# Substitutions in a minibinder against LptC

The target was the LPS export ABC transporter periplasmic protein LptC, from Cytophagales.

Target sequence: MREAEHVEMFYSEAQVVKVKMLADLVYEFQNGDREFPKGIYLEFFDETGNLSSTLRANHAYYFKNEDQWRARGKVEVINLAKNEQLNTEELFWRPTKEEIHTESFVTIRMQNEVIYGEGLEAKQDMSSYTIKKPQGEFTIEENETPR

Starting binder sequence: MTLRIRFENGHYIEVRARLKNDDDDDDDDDDDDDEARTFLERLATILYIIIRSRAGAKDLKMISAEVIQ

Predicted structure:
Amino acid sequence: MREAEHVEMFYSEAQVVKVKMLADLVYEFQNGDREFPKGIYLEFFDETGNLSSTLRANHAYYFKNEDQWRARGKVEVINLAKNEQLNTEELFWRPTKEEIHTESFVTIRMQNEVIYGEGLEAKQDMSSYTIKKPQGEFTIEENETPR
Amino acid sequence: MTLRIRFENGHYIEVRARLKNDDDDDDDDDDDDDEARTFLERLATILYIIIRSRAGAKDLKMISAEVIQ
């Protein structure tokens, strides 16, 4: 097992940062798994360098053999470009398949509605999704934010 | 410590971290830069795993890796 602290990582294309990752503590295990005991924070940027989405969790684990992430603790995924937000306590994520899922309670705020339920299977961009046990929804007026 | 990994087409990953060697620290006579470079490269795979589904990043080929201040 190896340990790194205060990890900052950047992926850039043509001198434009496209992805930034922060983790205060990272463990790497001999099997190639990684653990993030103090959480992760990810920022994704669009082609003009503007922040387009974020992911945050208090704990994360990467399962190398399954090519799958597990985020735990106040999991928050924000799509700033679409003004959408997902909150849950545990989220599994396969970036290479662009899929997310959870068995936990999930709240999804979309442009014109808020949806609640237990369990989610979805594409990462929410282009298709299924809430396993829907518990509520309501329609919101445009522009929830105060002016 | 900072590692920059360069890919084709001017793409790159930078990794900055403070490395701890608590659990593996009996290799005092090893090339510390080579061990640190290897670990930083493995950390960079975290970011590569995240980005490789994106168009343009799927088939990136690493050209070089360089430790910088």
């Amino acid at each position: 097992m190896r340990e790194a602290e205060h990890v900052e990582m950047f992926y850039s294309e043509a001198q434009v940062v496209k992805v930034k990752m922060l983790a205060d503590l990272v463990y790497e295990f001999q099997n190639g798994d990684r653990e993030f005991p103090k959480g992760i924070y990810l920022e994704f940027f669009d082609e003009t360098g503007n922040l387009s989405s974020t992911l945050r969790a208090n704990h994360a684990y990467y399962f190398k053999n399954e090519d799958q992430w597990r985020a735990r603790g106040k999991v928050e995924v924000i799509n700033l470009a679409k003004n959408e937000q997902l909150n849950t306590e545990e989220l599994f994520w396969r970036p290479t398949k662009e899929e997310i899922h959870t068995e936990s309670f999930v709240t999804i705020r979309m442009q014109n509605e808020v949806i609640y339920g237990e369990g989610l299977e979805a594409k990462q961009d929410m282009s298709s999704y299924t809430i396993k046990k829907p518990q509520g929804e309501f329609t919101i007026e445009e522009n929830e934010t105060p002016r | 410590m900072t590692l920059r990994i360069r890919f084709e087409n001017g793409h790159y990953i930078e990794v900055r971290a403070r490395l701890k060697n608590d659990d593996d620290d009996d290799d005092d006579d090893d090339d510390d830069d080579d061990e640190a470079r290897t670990f930083l490269e493995r950390l960079a795979t975290i970011l590569y795993i995240i980005i490789r589904s994106r168009a343009g990043a799927k088939d990136l080929k690493m050209i070089s890796a360089e430790v910088i201040q």

All structures and binding outcomes were computed rather than measured.

## Arg16Lys/Phe39Tyr

Arg16Lys/Phe39Tyr tended to leave predicted binding alone. On the binder's second strand, Lys16 kept the backbone pairing with target Glu8 but lost the salt bridge. On its first helix, Tyr39 gave up target Glu28 and hydrogen-bonded to the backbone of Arg2 and Glu3. Gains and losses may have balanced, and neither substitution was kept.

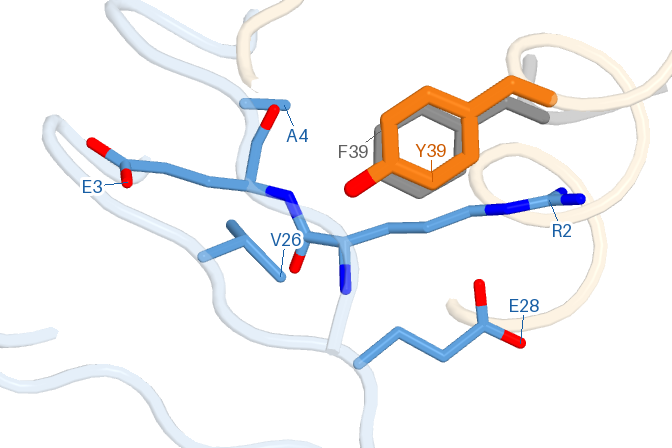
Phe39Tyr near target Arg2, Glu3, Ala4 and Glu28, with the old side chain gray, the new one orange and target residues blue. Throughout, dashed lines are the polar contacts of just the one model drawn; the text follows the consensus of the predictions, so the two can differ.

## Leu43Val/Arg54Leu

The candidate carrying Leu43Val/Arg54Leu underperformed the parent sequence in modelled binding. Helix residue Leu43 had rested against target Val26, whereas the shorter valine only grazed Ala4, Val7 and Met9. Leu54 removed a positive charge near target Lys18 but found no stable partner. Poorer hydrophobic filling was a plausible cause.

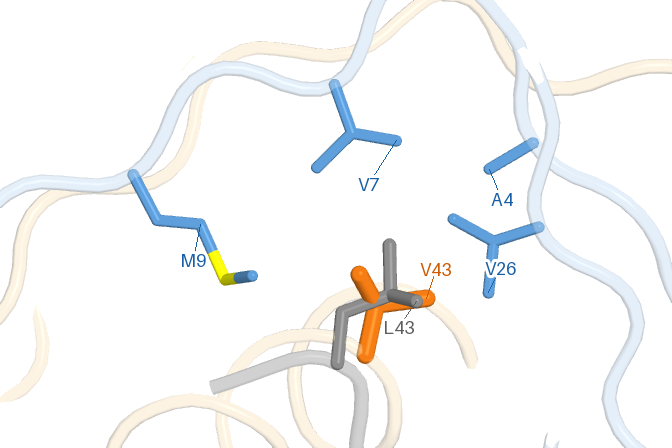
Leu43Val beside target Ala4, Val7, Met9 and Val26.

## Phe39Lys/Leu47Ser

Phe39Lys/Leu47Ser greatly weakened the predicted interaction. Phe39 had covered target Arg2, Glu3, Ala4 and Glu28, while Leu47, two helical turns along, had lain against Met9, Phe10, Tyr11 and Val19. The candidate could not be placed reliably, so its contacts were unknown. Losing two hydrophobic anchors at once was probably too costly.

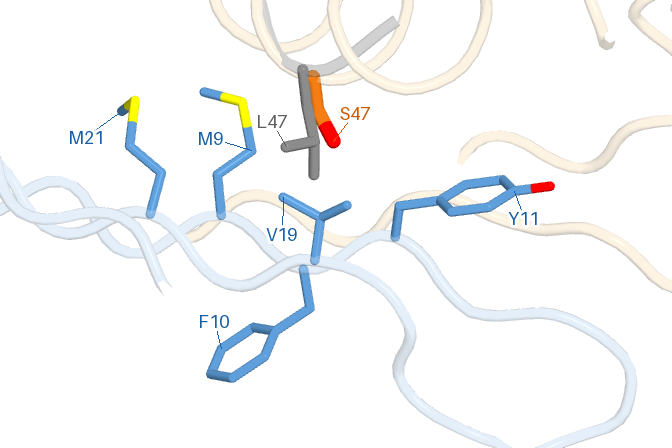
Leu47Ser with target Met9, Phe10, Tyr11 and Val19.

## Leu43Phe/Ala44Lys

Relative to the parent sequence, Leu43Phe/Ala44Lys was expected to bind far worse. These helix positions had met target Val26 and, marginally, Met9. No dependable bound arrangement emerged. A bulky ring and a long, charged side chain may have crowded this nonpolar surface, but their effects could not be separated.

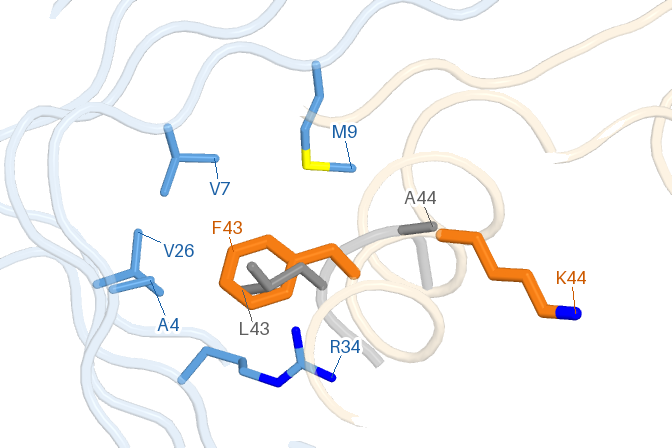
Leu43Phe/Ala44Lys near target Val7, Met9 and Val26.

## Ile46Glu/Arg52Asn

With Ile46Glu/Arg52Asn, predicted affinity trailed that of the parent sequence. Helix residue Ile46 had contacted target Met9, Met21, Arg34, Phe36 and Trp69. Glutamate kept only Arg34 of these and added a salt bridge to Lys64. Asn52 traded a salt bridge with target Asp67 for a hydrogen bond to Tyr11. The new polar contacts apparently did not repay the losses.

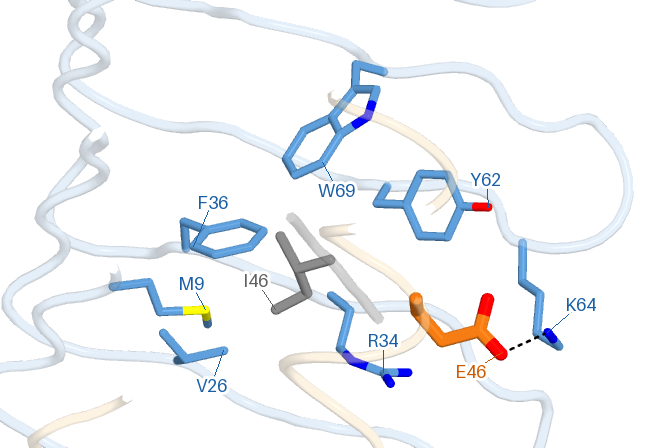
Ile46Glu among target Met9, Arg34, Phe36, Lys64 and Trp69.

## Arg42Glu/Arg54Glu

After Arg42Glu/Arg54Glu, computed binding moved neither up nor down. Helix position 42 exchanged a salt bridge with target Glu28 for a like-charge approach, but no longer put a positive charge beside Arg34. Glu54 relieved a similar repulsion with target Lys18 and hydrogen-bonded to Gln124. These effects may have cancelled, and the parent sequence was retained.

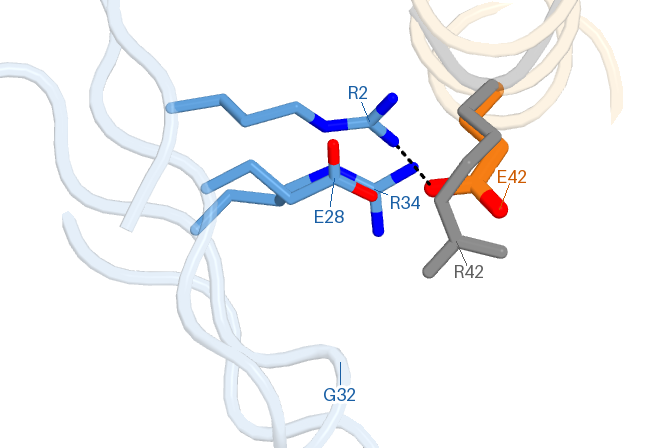
Arg42Glu near target Glu28 and Arg34.

## Thr38Asp/Leu47Phe

Thr38Asp/Leu47Phe tended to improve predicted binding. Phe47 preserved the leucine's contacts with target Met9, Phe10, Tyr11 and Val19 and also reached Met21. Helix position 38 had no persistent partner before or after. The ring's fuller coverage of a hydrophobic patch was the likelier explanation, although it was not tested alone. This candidate became the parent sequence.

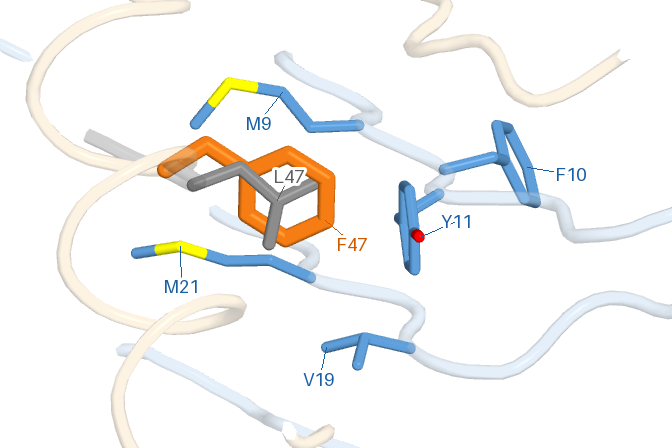
Leu47Phe against target Met9, Phe10, Tyr11, Val19 and Met21.

## Arg18Leu/Ile46Ser

The binder carrying Arg18Leu/Ile46Ser fell short of the parent sequence in predicted binding. Strand residue Leu18 kept the backbone pairing with target Glu5 and touched His6, but could not form the arginine's salt bridge to Glu5. Ser46 stayed against target Tyr62 and Trp69 while losing Arg34. Either loss could have contributed.

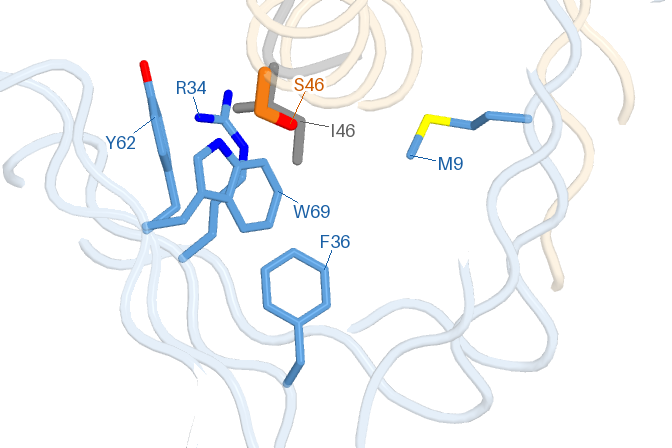
Ile46Ser near target Arg34, Tyr62 and Trp69.

## His11Lys/Ala57Val

His11Lys/Ala57Val strengthened the modelled interaction. On the binder strand, His11 had contacted target Glu13, and Lys11 lay along both Glu13 and Tyr11. Loop position 57 still met target Tyr11, now with a larger side chain. Binder Gly10 also gained a backbone hydrogen bond to target Ala14, although Lys20 lost one to Glu3. Better enclosure of Tyr11 may have helped, and both substitutions were carried forward.

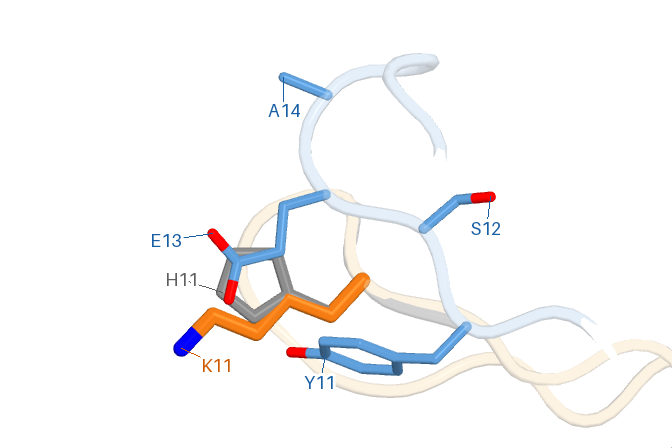
His11Lys beside target Tyr11, Glu13 and Ala14.

## Tyr12Ser/Arg42Ser

Tyr12Ser/Arg42Ser was predicted to bind better than the parent sequence. Binder position 12 lost its side-chain contact with target Ser12 but kept their backbone pairing. Arg42 had formed a salt bridge with target Glu28 while sitting close to Arg2, whereas serine hydrogen-bonded to both Glu28 and Arg34. Binder Asp38 now formed a salt bridge with Arg2, in place of Glu35. A small, neutral residue seemed to suit these mixed charges, and the pair was adopted.

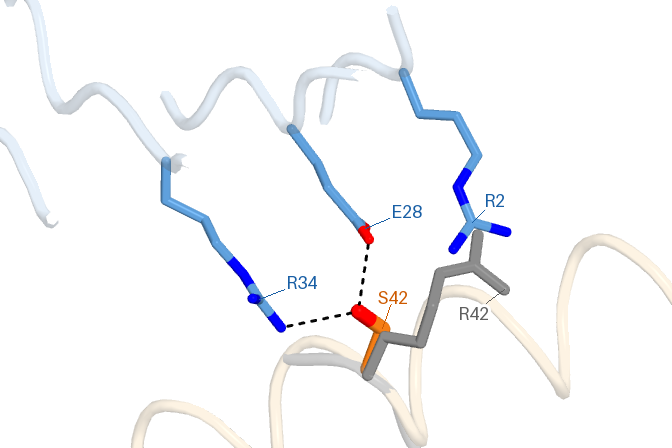
Arg42Ser among target Arg2, Glu28 and Arg34.

## Ile46Gln/Met62Pro

The computed affinity of Ile46Gln/Met62Pro lagged behind that of the parent sequence. Gln46 added a hydrogen bond to target Arg34 and contacts with Tyr62 and Trp69, but binder Leu43 lost target Val7 and Val26, and binder Ile49 lost Tyr62. Loop position 62 had no lasting target contact in either form. Disturbed helix packing or a backbone effect of proline could have been responsible.

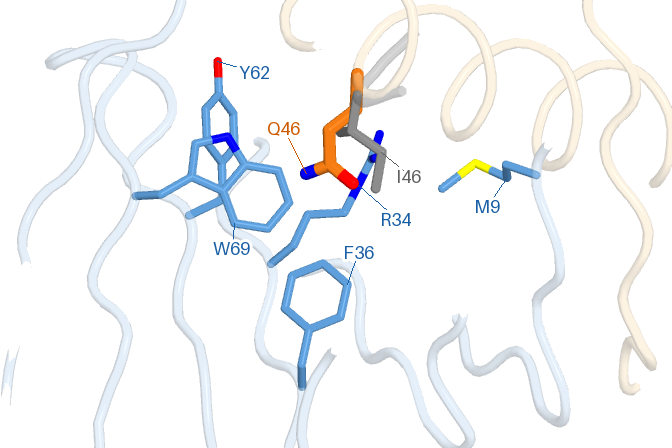
Ile46Gln with target Arg34, Tyr62 and Trp69.

## Leu43Asp/Ile46Met

Following Leu43Asp/Ile46Met, predicted binding moved sharply downward. Asp43 abandoned target Val7 and Val26 for a salt bridge with Arg34. Met46 extended its reach to target Met9, Phe36, Tyr62 and Trp69, yet binder Ile49 and Ile50 lost contacts. Placing a charge at a hydrophobic position probably outweighed any benefit from methionine.

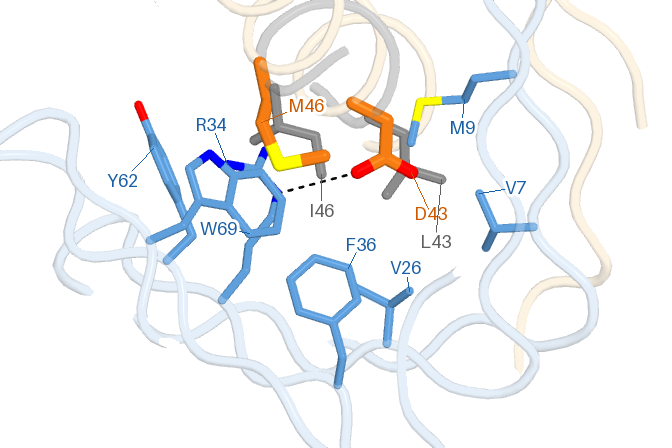
Leu43Asp/Ile46Met near target Val7, Val26, Arg34, Tyr62 and Trp69.

## Phe47Asp/Leu60Phe

Phe47Asp/Leu60Phe tended to worsen predicted binding severely. Of the phenylalanine's target partners, Asp47 retained only Met9, and binder Leu43 lost Val7 and Val26. Loop position 60 gave up a faint contact with target Tyr11. As with the earlier serine, the result suggested that position 47 needed a large nonpolar side chain.

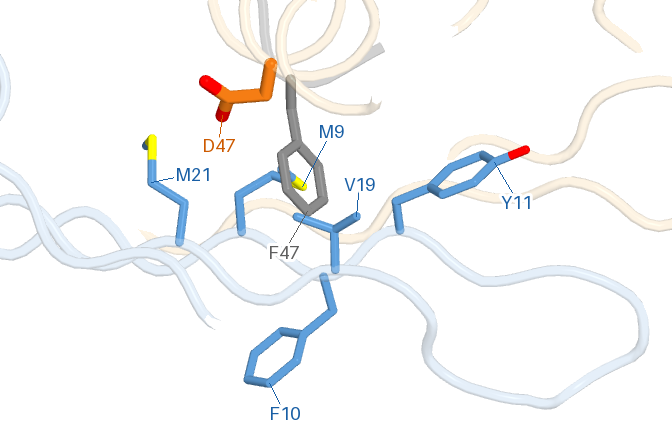
Phe47Asp facing target Met9, Phe10, Tyr11, Val19 and Met21.

## Ser12Asp/Arg16Gln

The candidate with Ser12Asp/Arg16Gln performed far below the parent sequence in modelled binding. Both strand positions kept their backbone hydrogen bonds, but Gln16 lost the salt bridge to target Glu8 and the contact with Phe10. Lys16 had lost that bridge without an overall penalty, so the bridge alone seemed insufficient to explain the drop. Aspartate's low strand propensity may have contributed.

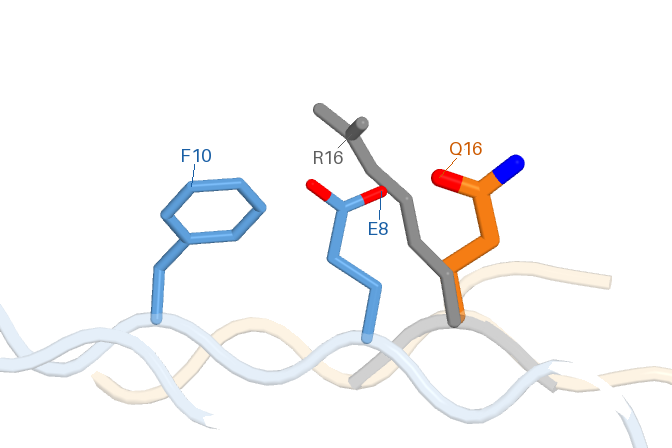
Arg16Gln beside target Glu8 and Phe10.

## Asp38Ser/Phe39Leu

Asp38Ser/Phe39Leu left the predicted interaction essentially unchanged. Ser38 replaced the salt bridge to target Arg2 with a hydrogen bond, and Leu39 kept Arg2 while losing Glu3, Ala4 and Glu28. This end of the helix appeared to tolerate lighter contact, but neither substitution was adopted.

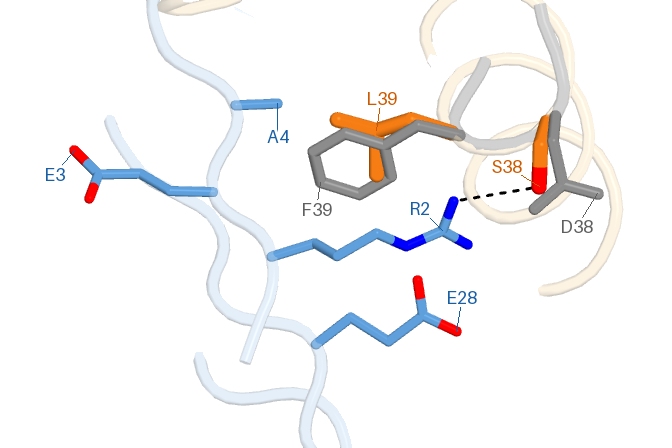
Asp38Ser/Phe39Leu near target Arg2, Glu3, Ala4 and Glu28.

## Ile13Leu/Ala55Gln

Ile13Leu/Ala55Gln was expected to bind about as well as the parent sequence. Strand position 13 only brushed the target with either side chain. Helix residue Gln55 settled against target Val19 as binder Ile51 lost that contact, suggesting an even exchange. The parent sequence was kept.

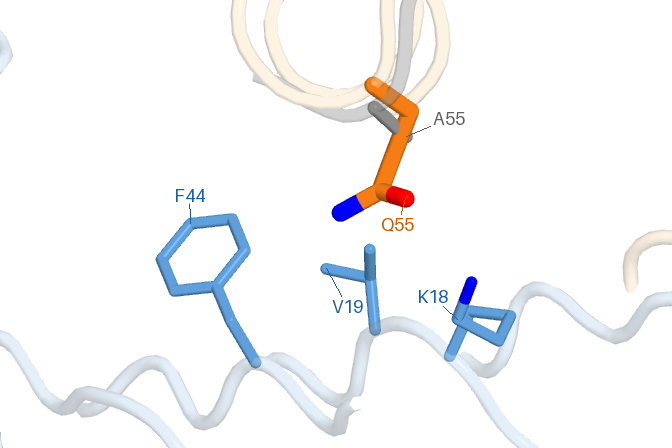
Ala55Gln near target Lys18, Val19 and Phe44.

## Ala17Met/Phe39Met

The predicted affinity of Ala17Met/Phe39Met roughly equalled that of the parent sequence. Strand position 17 shifted from target Val7 to Ala4. Met39 reproduced the ring's contacts with target Arg2, Glu3, Ala4 and Glu28, again indicating that aromaticity was dispensable there. Neither substitution was carried forward.

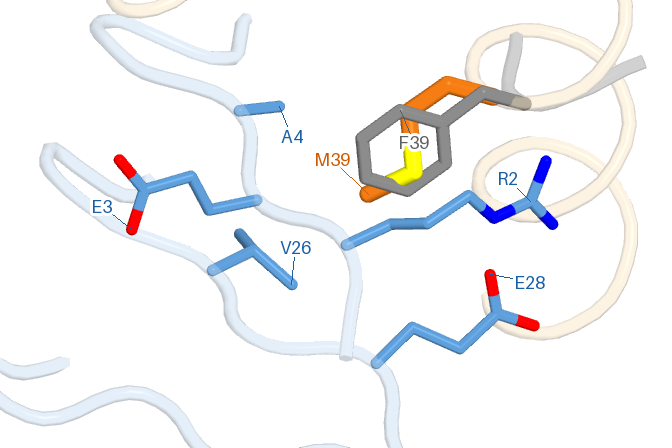
Phe39Met against target Arg2, Glu3, Ala4 and Glu28.

## Ser12Glu/Glu14Ala

After Ser12Glu/Glu14Ala, computed binding held level, and the parent sequence was retained. Both binder positions kept their backbone hydrogen bonds, to target Ser12 and Phe10 respectively, so they apparently acted through the main chain. Tolerance of Glu12 also argued against negative charge alone explaining the Ser12Asp/Arg16Gln result.

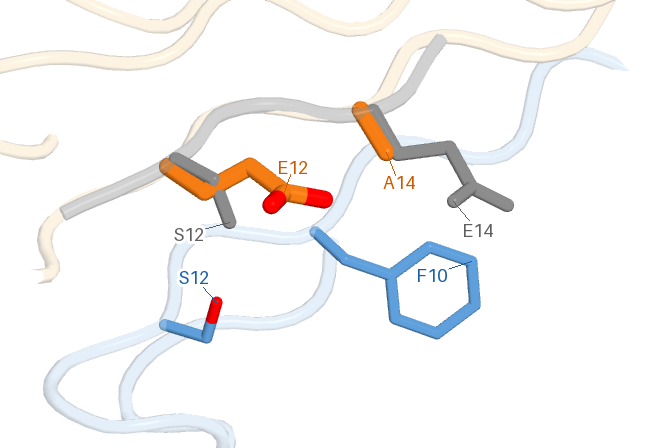
Ser12Glu/Glu14Ala opposite target Phe10 and Ser12.

## Final design and target preferences

The best design, Tyr12Ser/Arg42Ser on top of the two earlier accepted pairs, carried His11Lys/Tyr12Ser/Thr38Asp/Arg42Ser/Leu47Phe/Ala57Val. It was predicted to bind far better than the starting binder, with a confidently modelled interface.

Final binder sequence: MTLRIRFENGKSIEVRARLKNDDDDDDDDDDDDDEARDFLESLATIFYIIIRSRAGVKDLKMISAEVIQ

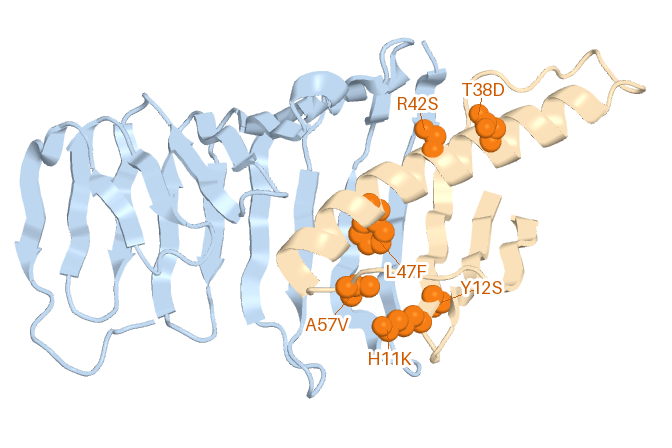
The final complex, with the target pale blue, the binder pale orange and side chains that differ from the start as orange spheres.

The predictions favored a binder strand paired along target Glu3 to Ala14 through the backbone of positions 10, 12, 14, 16, 18 and 20. Arg16, Arg18 and Lys20 complemented target Glu8 and Glu5, while Lys11 and Val57 flanked target Tyr11.

On the helix, they favored Leu43 against target Val7 and Val26, Ile46 beside Arg34, and Phe47 over Met9, Phe10, Tyr11, Val19 and Met21. Ile50, never varied, met target Met21, Leu42, Phe44, Trp69 and Trp93. Binder position 39 accepted several large uncharged side chains, and Ser42 suited the charges of target Glu28 and Arg34.

Because substitutions came in pairs, individual assignments remained inferences. The predictions disfavored polar residues at binder positions 46 and 47, any tested replacement of Leu43, and Asp12 combined with Gln16. New salt bridges did not appear to compensate for lost hydrophobic packing.